Scientist: The target is a polymerase beta nucleotidyltransferase domain-containing protein from Candidatus Melainabacteria bacterium GWF2_37_15, with this sequence: MTAKAEKIAEELRNSLKEREDFEGLYLYGSQAKGTQHEDSDIDIAGVFIQDVSYDREITLKVYDIDLKHDIVIDFQRVTKEQLIQNPVYFNEIKKGKYYGR

The starting design is an 84-residue minibinder: MKKKKPKLTPEEKKAELERIKRILRLAYRKKKKFQKRLKRLQKQLKKGKGGKLIPSLMAQAIEDKEILEIIIAIYMMRYIEVKQ

Structure prediction before any mutation:
Amino acid sequence: MTAKAEKIAEELRNSLKEREDFEGLYLYGSQAKGTQHEDSDIDIAGVFIQDVSYDREITLKVYDIDLKHDIVIDFQRVTKEQLIQNPVYFNEIKKGKYYGR
Amino acid sequence: MKKKKPKLTPEEKKAELERIKRILRLAYRKKKKFQKRLKRLQKQLKKGKGGKLIPSLMAQAIEDKEILEIIIAIYMMRYIEVKQ
């Protein structure tokens, strides 16, 4: 995982931190090992108090950052409850670096 | 009623076309990522894993893909309009 990926994660966290339902995000995935690829995706999971699957604002905020940096964020939304109830399924996310509100 | 389109200078036209191309290229890349995620989730669903997690994750990916499809449609039309 490069400093660019960490900067992007911080920027996305900052764009979402005014939302009352946003708790933080994880930067995770195979990119956490520091392997550099020109077109590598950045795996980010946003943690929310409630199900925000339909919220277009979040999708557009992520897309704006994708455009600004000419990269692809492979963004996933999860609830706090889902993380607690599905620890094996989300194990790779929870190994990532956490950026809290 | 006819709607007047703003007239762009040659420099503005070139910049707007390049902006639109970047938007479209990125939207297609992200759309393909969500399509792949949906296929992976469908395979997991077929394995009969219980609970409501997989359908919820699928709904999220479908919504994101649909927004990208709307972006593509809008900017394809804008590209044609500006190129005139």

How does it sit?

Colleague: It lays two helices against the target. On the first, L26 packs against target Y63, D66 and L67, while K30, K33 and R37 form salt bridges with target D66, D41 and D74. On the second, L53, I54 and L57 gather around target Y89, D64 pairs with target R77, and L68 and I71 touch target Y63. All structures and binding outcomes here are computed predictions, not measurements.

Scientist: The first step changes the binder's L to Q at position 53 and S to L at 56. Is that tolerated without loss of affinity?

Colleague: No, predicted affinity is lost. Q53 keeps target Q82, N86 and F90 but loses Y89, while position 56 only grazes the target either way. A polar amide may suit this aromatic patch less well than leucine.

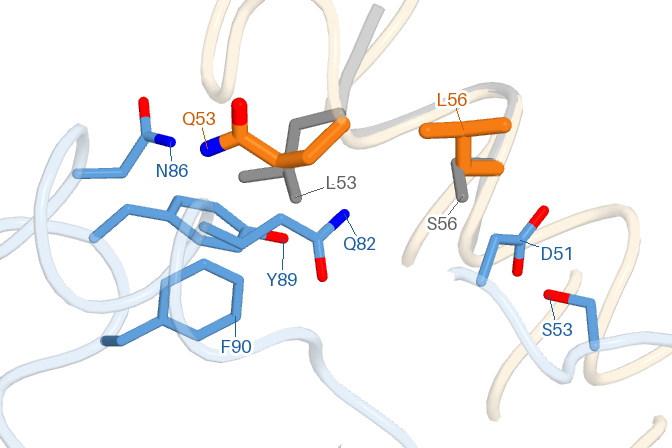
L to Q at 53 and S to L at 56 near target D51, S53, Q82, N86, Y89 and F90, with old side chains gray, new ones orange and target residues blue. In every panel, a dashed line is a polar contact in that particular model; only those that persist from model to model count as bonds in the text.

Scientist: Does L to Y at 53, with S to D at 56, favour binding or disfavour it?

Colleague: It strongly disfavours predicted binding. Y53 hydrogen-bonds to target Q85 but gives up N86, Y89 and F90, and D56 puts a negative charge beside target D51. Lost packing and repulsion could both contribute.

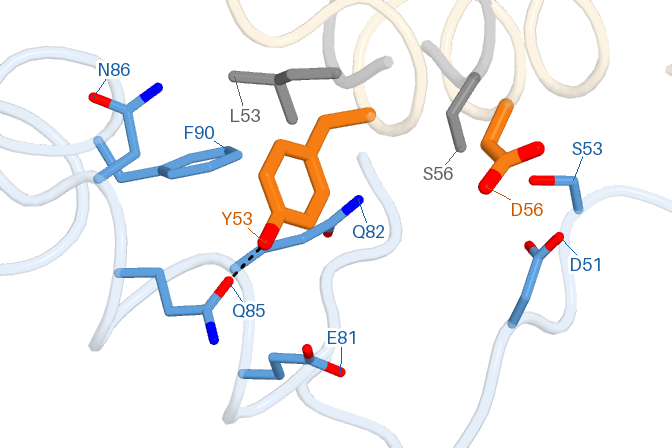
L to Y at 53 and S to D at 56, with target D51, Q82, Q85, N86 and F90.

Scientist: What happens to affinity with L to S at 26 and I to F at 71?

Colleague: Predicted affinity falls. Serine merely brushes target L67, where leucine packed against Y63, D66 and L67. F71 also loses isoleucine's contact with target Y63, so the likely cost is poorer coverage of that ring.

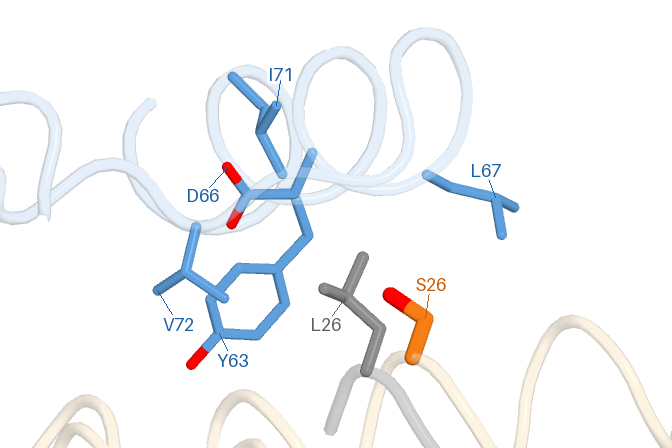
L to S at 26, with target Y63, D66 and L67.

Scientist: Explain what I to Q at both 23 and 67 does to binding.

Colleague: It leaves predicted binding about unchanged. Q23 still packs on target L67 but loses a backbone hydrogen bond to Y63. Q67 keeps target R56 and T59 and adds hydrogen bonds to R56 and the Y54 backbone. Gains and losses may cancel, and the starting design remains the current lead.

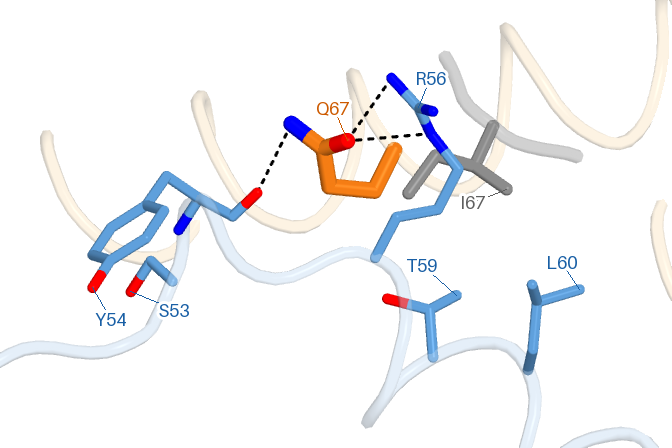
I to Q at 67, with target Y54, R56 and T59.

Scientist: Is K to Q at 30, with R to H at 37, tolerated?

Colleague: No, predicted affinity drops sharply. The salt bridges to target D66 and D74 both disappear. Q30 keeps only its hydrogen bond to the target's I73 backbone, and H37 makes no lasting contact. This acidic stretch appears to need long, positive partners.

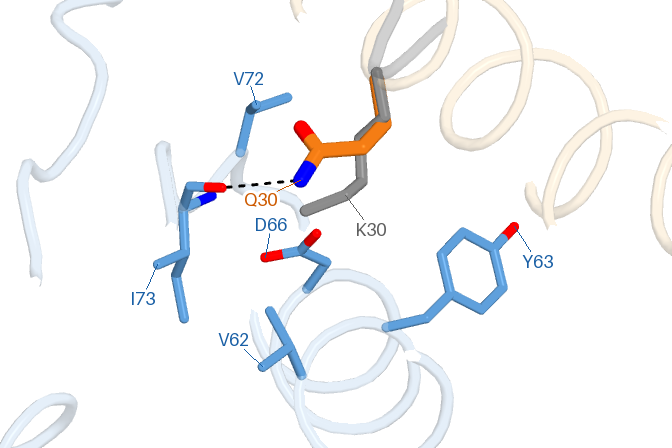
K to Q at 30, with target Y63, D66, V72 and I73.

Scientist: Do L to I at 26 and Q to S at 60 favour binding or disfavour it?

Colleague: They favour it in the prediction, and this becomes the current lead. I26 keeps leucine's partners, target Y63, D66 and L67. S60 keeps target S53 but lets go of R77. Elsewhere, binder R25 gains a salt bridge to target D70, and R37 packs on target Q76. A small adjustment in fit may be responsible, but neither mutation can take the credit alone.

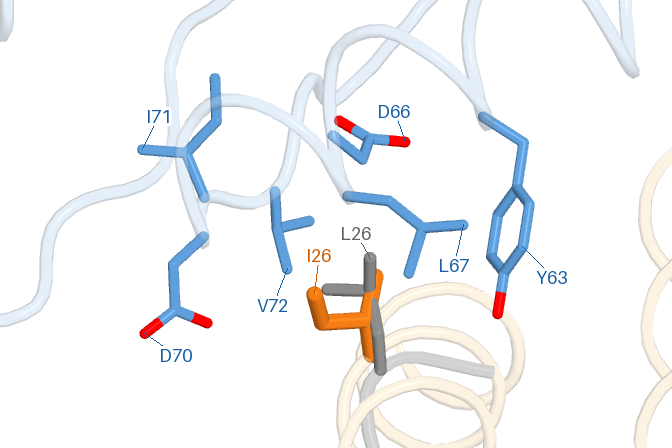
L to I at 26, with target Y63, D66, L67 and D70.

Scientist: What happens to affinity when that lead takes Q to N at 44 and L to A at 53?

Colleague: Predicted affinity holds roughly steady, so the lead stays. N44 preserves the hydrogen bond to target Y89. A53 retains target Q82 and F90 but loses N86 and Y89. New hydrogen bonds from binder S56 to target D51 and S53 may compensate. Position 53 apparently can be small.

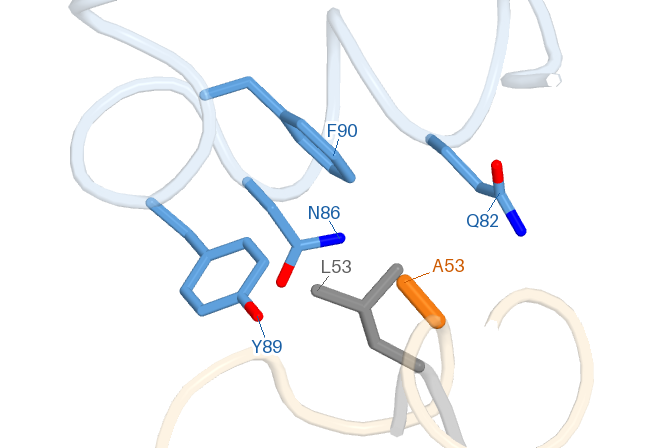
L to A at 53, with target Q82, N86, Y89 and F90.

Scientist: Explain what I to A at 23 and K to L at 33 do.

Colleague: They enhance predicted binding and are carried forward into the current lead. A23 loses its packing on target L67 but keeps the backbone hydrogen bond to Y63. L33 trades the salt bridge with target D41 for packing on D41 and D74. Binder R29 gains a hydrogen bond to the target's D39 backbone, and Y75 reaches target Y63. The charge at 33 seems dispensable, though the gain belongs to the pair.

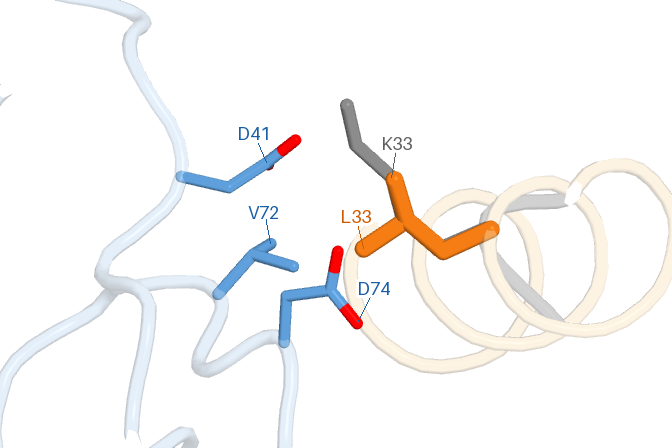
K to L at 33, with target D41, V72 and D74.

Scientist: Is K to E at 30, with R to H at 37, tolerated without loss of affinity?

Colleague: No, modelled affinity is lost. E30 puts a like charge beside target D66, where lysine made a salt bridge. H37 hydrogen-bonds to target D74 but lacks arginine's salt bridge and its contacts with Q76 and the F75 backbone. Either change could be costly.

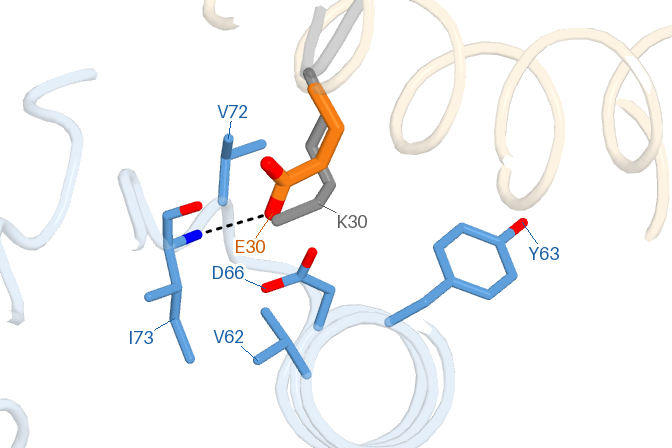
K to E at 30, with target D66, V72 and I73.

Scientist: Do E to L at 63 and D to N at 64 favour binding or disfavour it?

Colleague: Neither, the prediction suggests, and the lead stays. The salt bridges to target R56 and R77 go, but L63 packs along target Y54, D55 and R56, and N64 keeps the hydrogen bond to T59. Packing seems able to replace charge here.

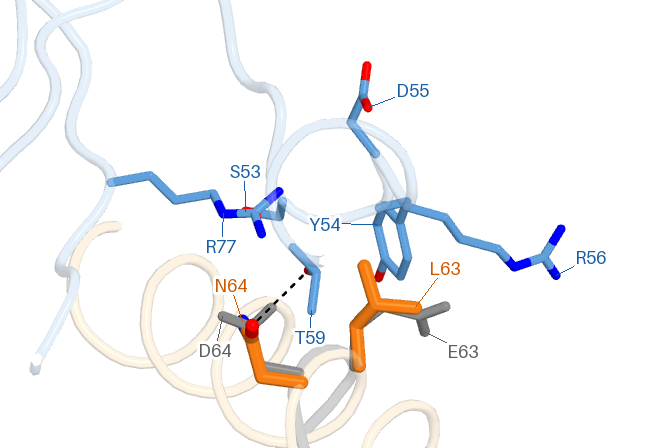
E to L at 63 and D to N at 64, with target Y54, D55, R56, T59 and R77.

Scientist: What happens to affinity with K to E at 30 and L to A at 68?

Colleague: Predicted affinity falls. E30 again sets a negative charge near target D66, and this time the hydrogen bond to the I73 backbone goes too. L68 only grazed target Y63 and alanine has no lasting contact, so the charge reversal is the likelier cause.

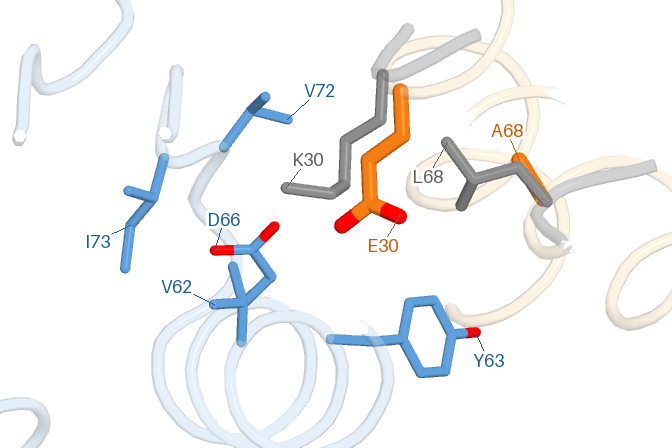
K to E at 30, with target Y63, D66 and I73.

Scientist: Explain what I to Y at 54 and L to A at 68 do.

Colleague: They impair predicted binding. The new tyrosine packs on target Y89 as isoleucine did, and position 68 scarcely touches the target either way, so the direct contacts don't explain it. Binder A23, I26 and A27 all lose contact with target Y63, which may reflect a shift of the first helix.

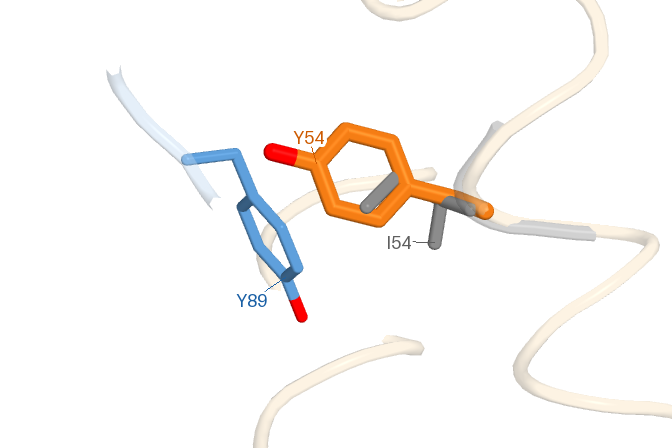
I to Y at 54, with target Y89.

Scientist: Is L to W at 33, with L to Q at 57, tolerated?

Colleague: No, the predicted loss of affinity is large. W33 keeps target D41 and exchanges D74 for V72. Q57 hydrogen-bonds to target Q76 but abandons Y89 and F90, while binder Q44 loses Y89 and L53 loses F90. That aromatic patch probably needs a hydrophobic partner, although the bulky tryptophan may share the blame.

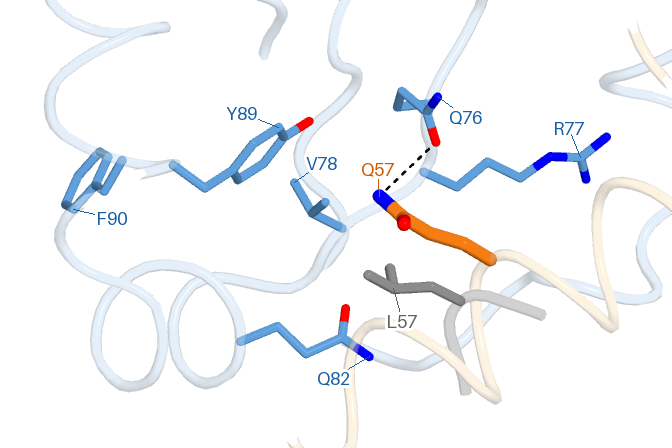
L to Q at 57, with target Q76, Y89 and F90.

Scientist: Do L to I at 53 and A to S at 59 favour binding or disfavour it?

Colleague: Neither, it seems from the model, so the lead is unchanged. Isoleucine packs on target Q82, N86, Y89 and F90 just as leucine does, and position 59 only skims target S53 and Y54 with either residue.

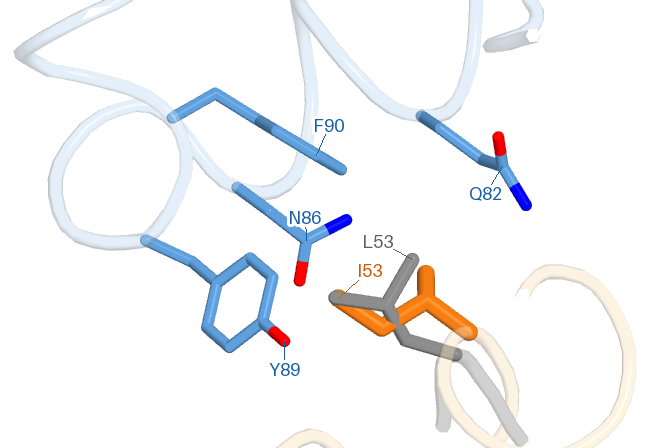
L to I at 53, with target Q82, N86, Y89 and F90.

Scientist: What happens to affinity with K to Q at 30 and I to W at 67?

Colleague: Predicted affinity falls steeply. Q30 hydrogen-bonds to target D66 and the I73 backbone but cannot form lysine's salt bridge. W67 keeps target R56 and loses T59, perhaps because its ring fits poorly there.

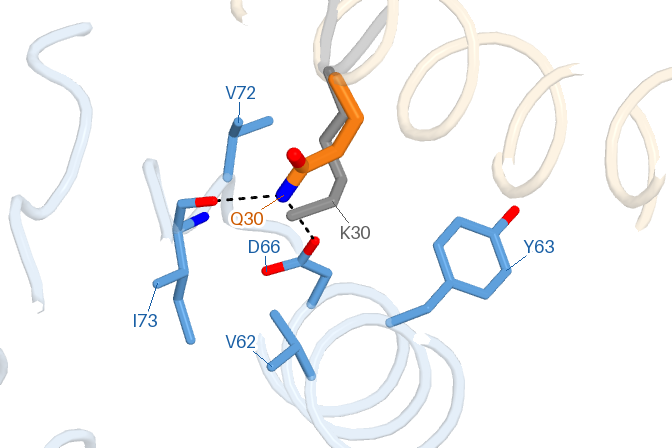
K to Q at 30, with target D66, V72 and I73.

Scientist: Explain what K to R at 30 and I to L at 71 do.

Colleague: They impair predicted binding. R30 keeps the salt bridge to target D66 and the bond to the I73 backbone, while its packing moves from D66 to V62. L71 keeps target Y63 and adds L60. These contacts offer no clear cause, but preserving charge and hydrophobicity is evidently not enough.

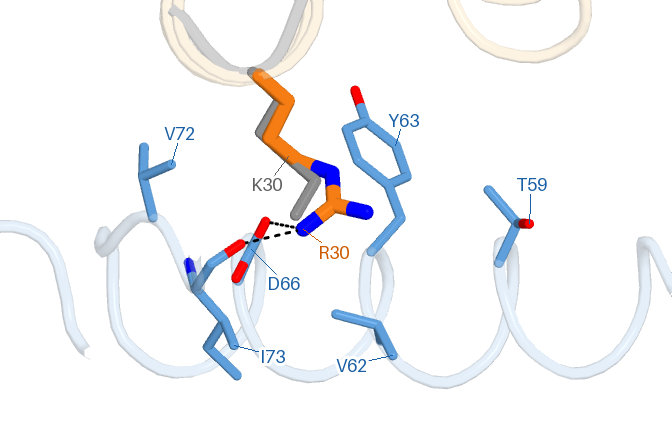
K to R at 30 and its surroundings, including target V62, D66 and I73.

Scientist: Is A to R at 27, with I to F at 54, tolerated without loss of affinity?

Colleague: No, predicted affinity drops sharply, and the binder adopts a different pose. A27 packed on target Y63 and I54 on target Y89, but neither replacement holds a contact. One or both larger side chains may not fit the original arrangement.

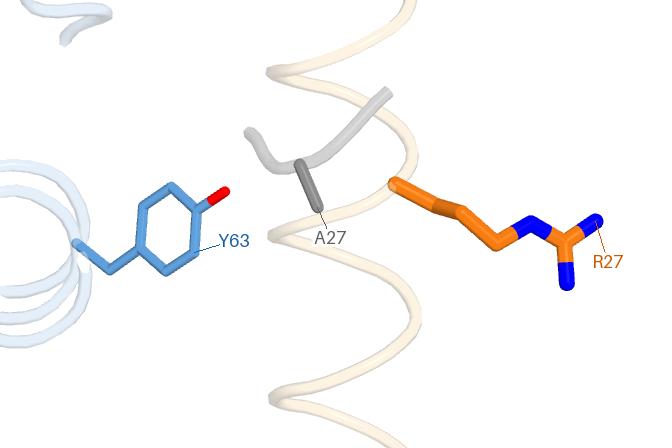
A to R at 27, with target Y63.

Scientist: Which design comes out best overall?

Colleague: The current lead, which carries I to A at 23, L to I at 26, K to L at 33 and Q to S at 60. It is predicted to bind better than the start, with a confidently modelled interface. Its sequence is: MKKKKPKLTPEEKKAELERIKRALRIAYRKKKLFQKRLKRLQKQLKKGKGGKLIPSLMASAIEDKEILEIIIAIYMMRYIEVKQ

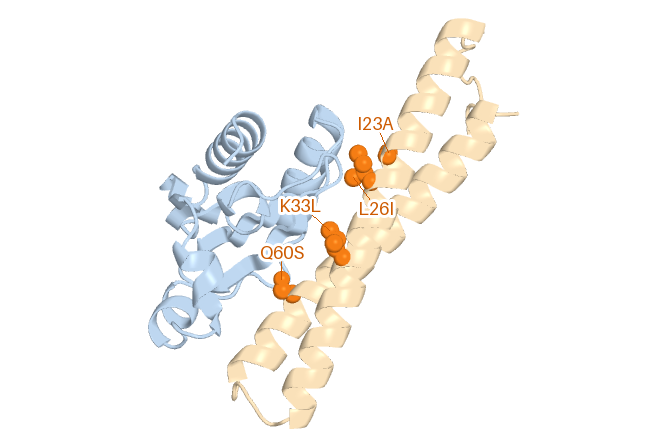
The final complex, with the target pale blue, the binder pale orange and the side chains that differ from the start as orange spheres.

Scientist: So what does this target want from a binder?

Colleague: Since the mutations came in pairs, each preference is an inference. The predictions favour positive side chains facing target D66 and D74, namely lysine at 30 and arginine at 37. They favour compact hydrophobic coverage of target Y63, from isoleucine at 26 and 71 and alanine at 27. Around target Y89 and F90 they favour aliphatic residues: isoleucine at 54, leucine at 57, and leucine, isoleucine or even alanine at 53.

Alanine at 23, leucine at 33 and serine at 60 suit the best design, and the acidic residues at 63 and 64 appear replaceable together. The predictions argue against acids beside target D66 or D51, against polar residues at 26, 53 or 57, and against large side chains such as arginine at 27, tryptophan at 33 or 67, and aromatic rings at 53, 54 or 71.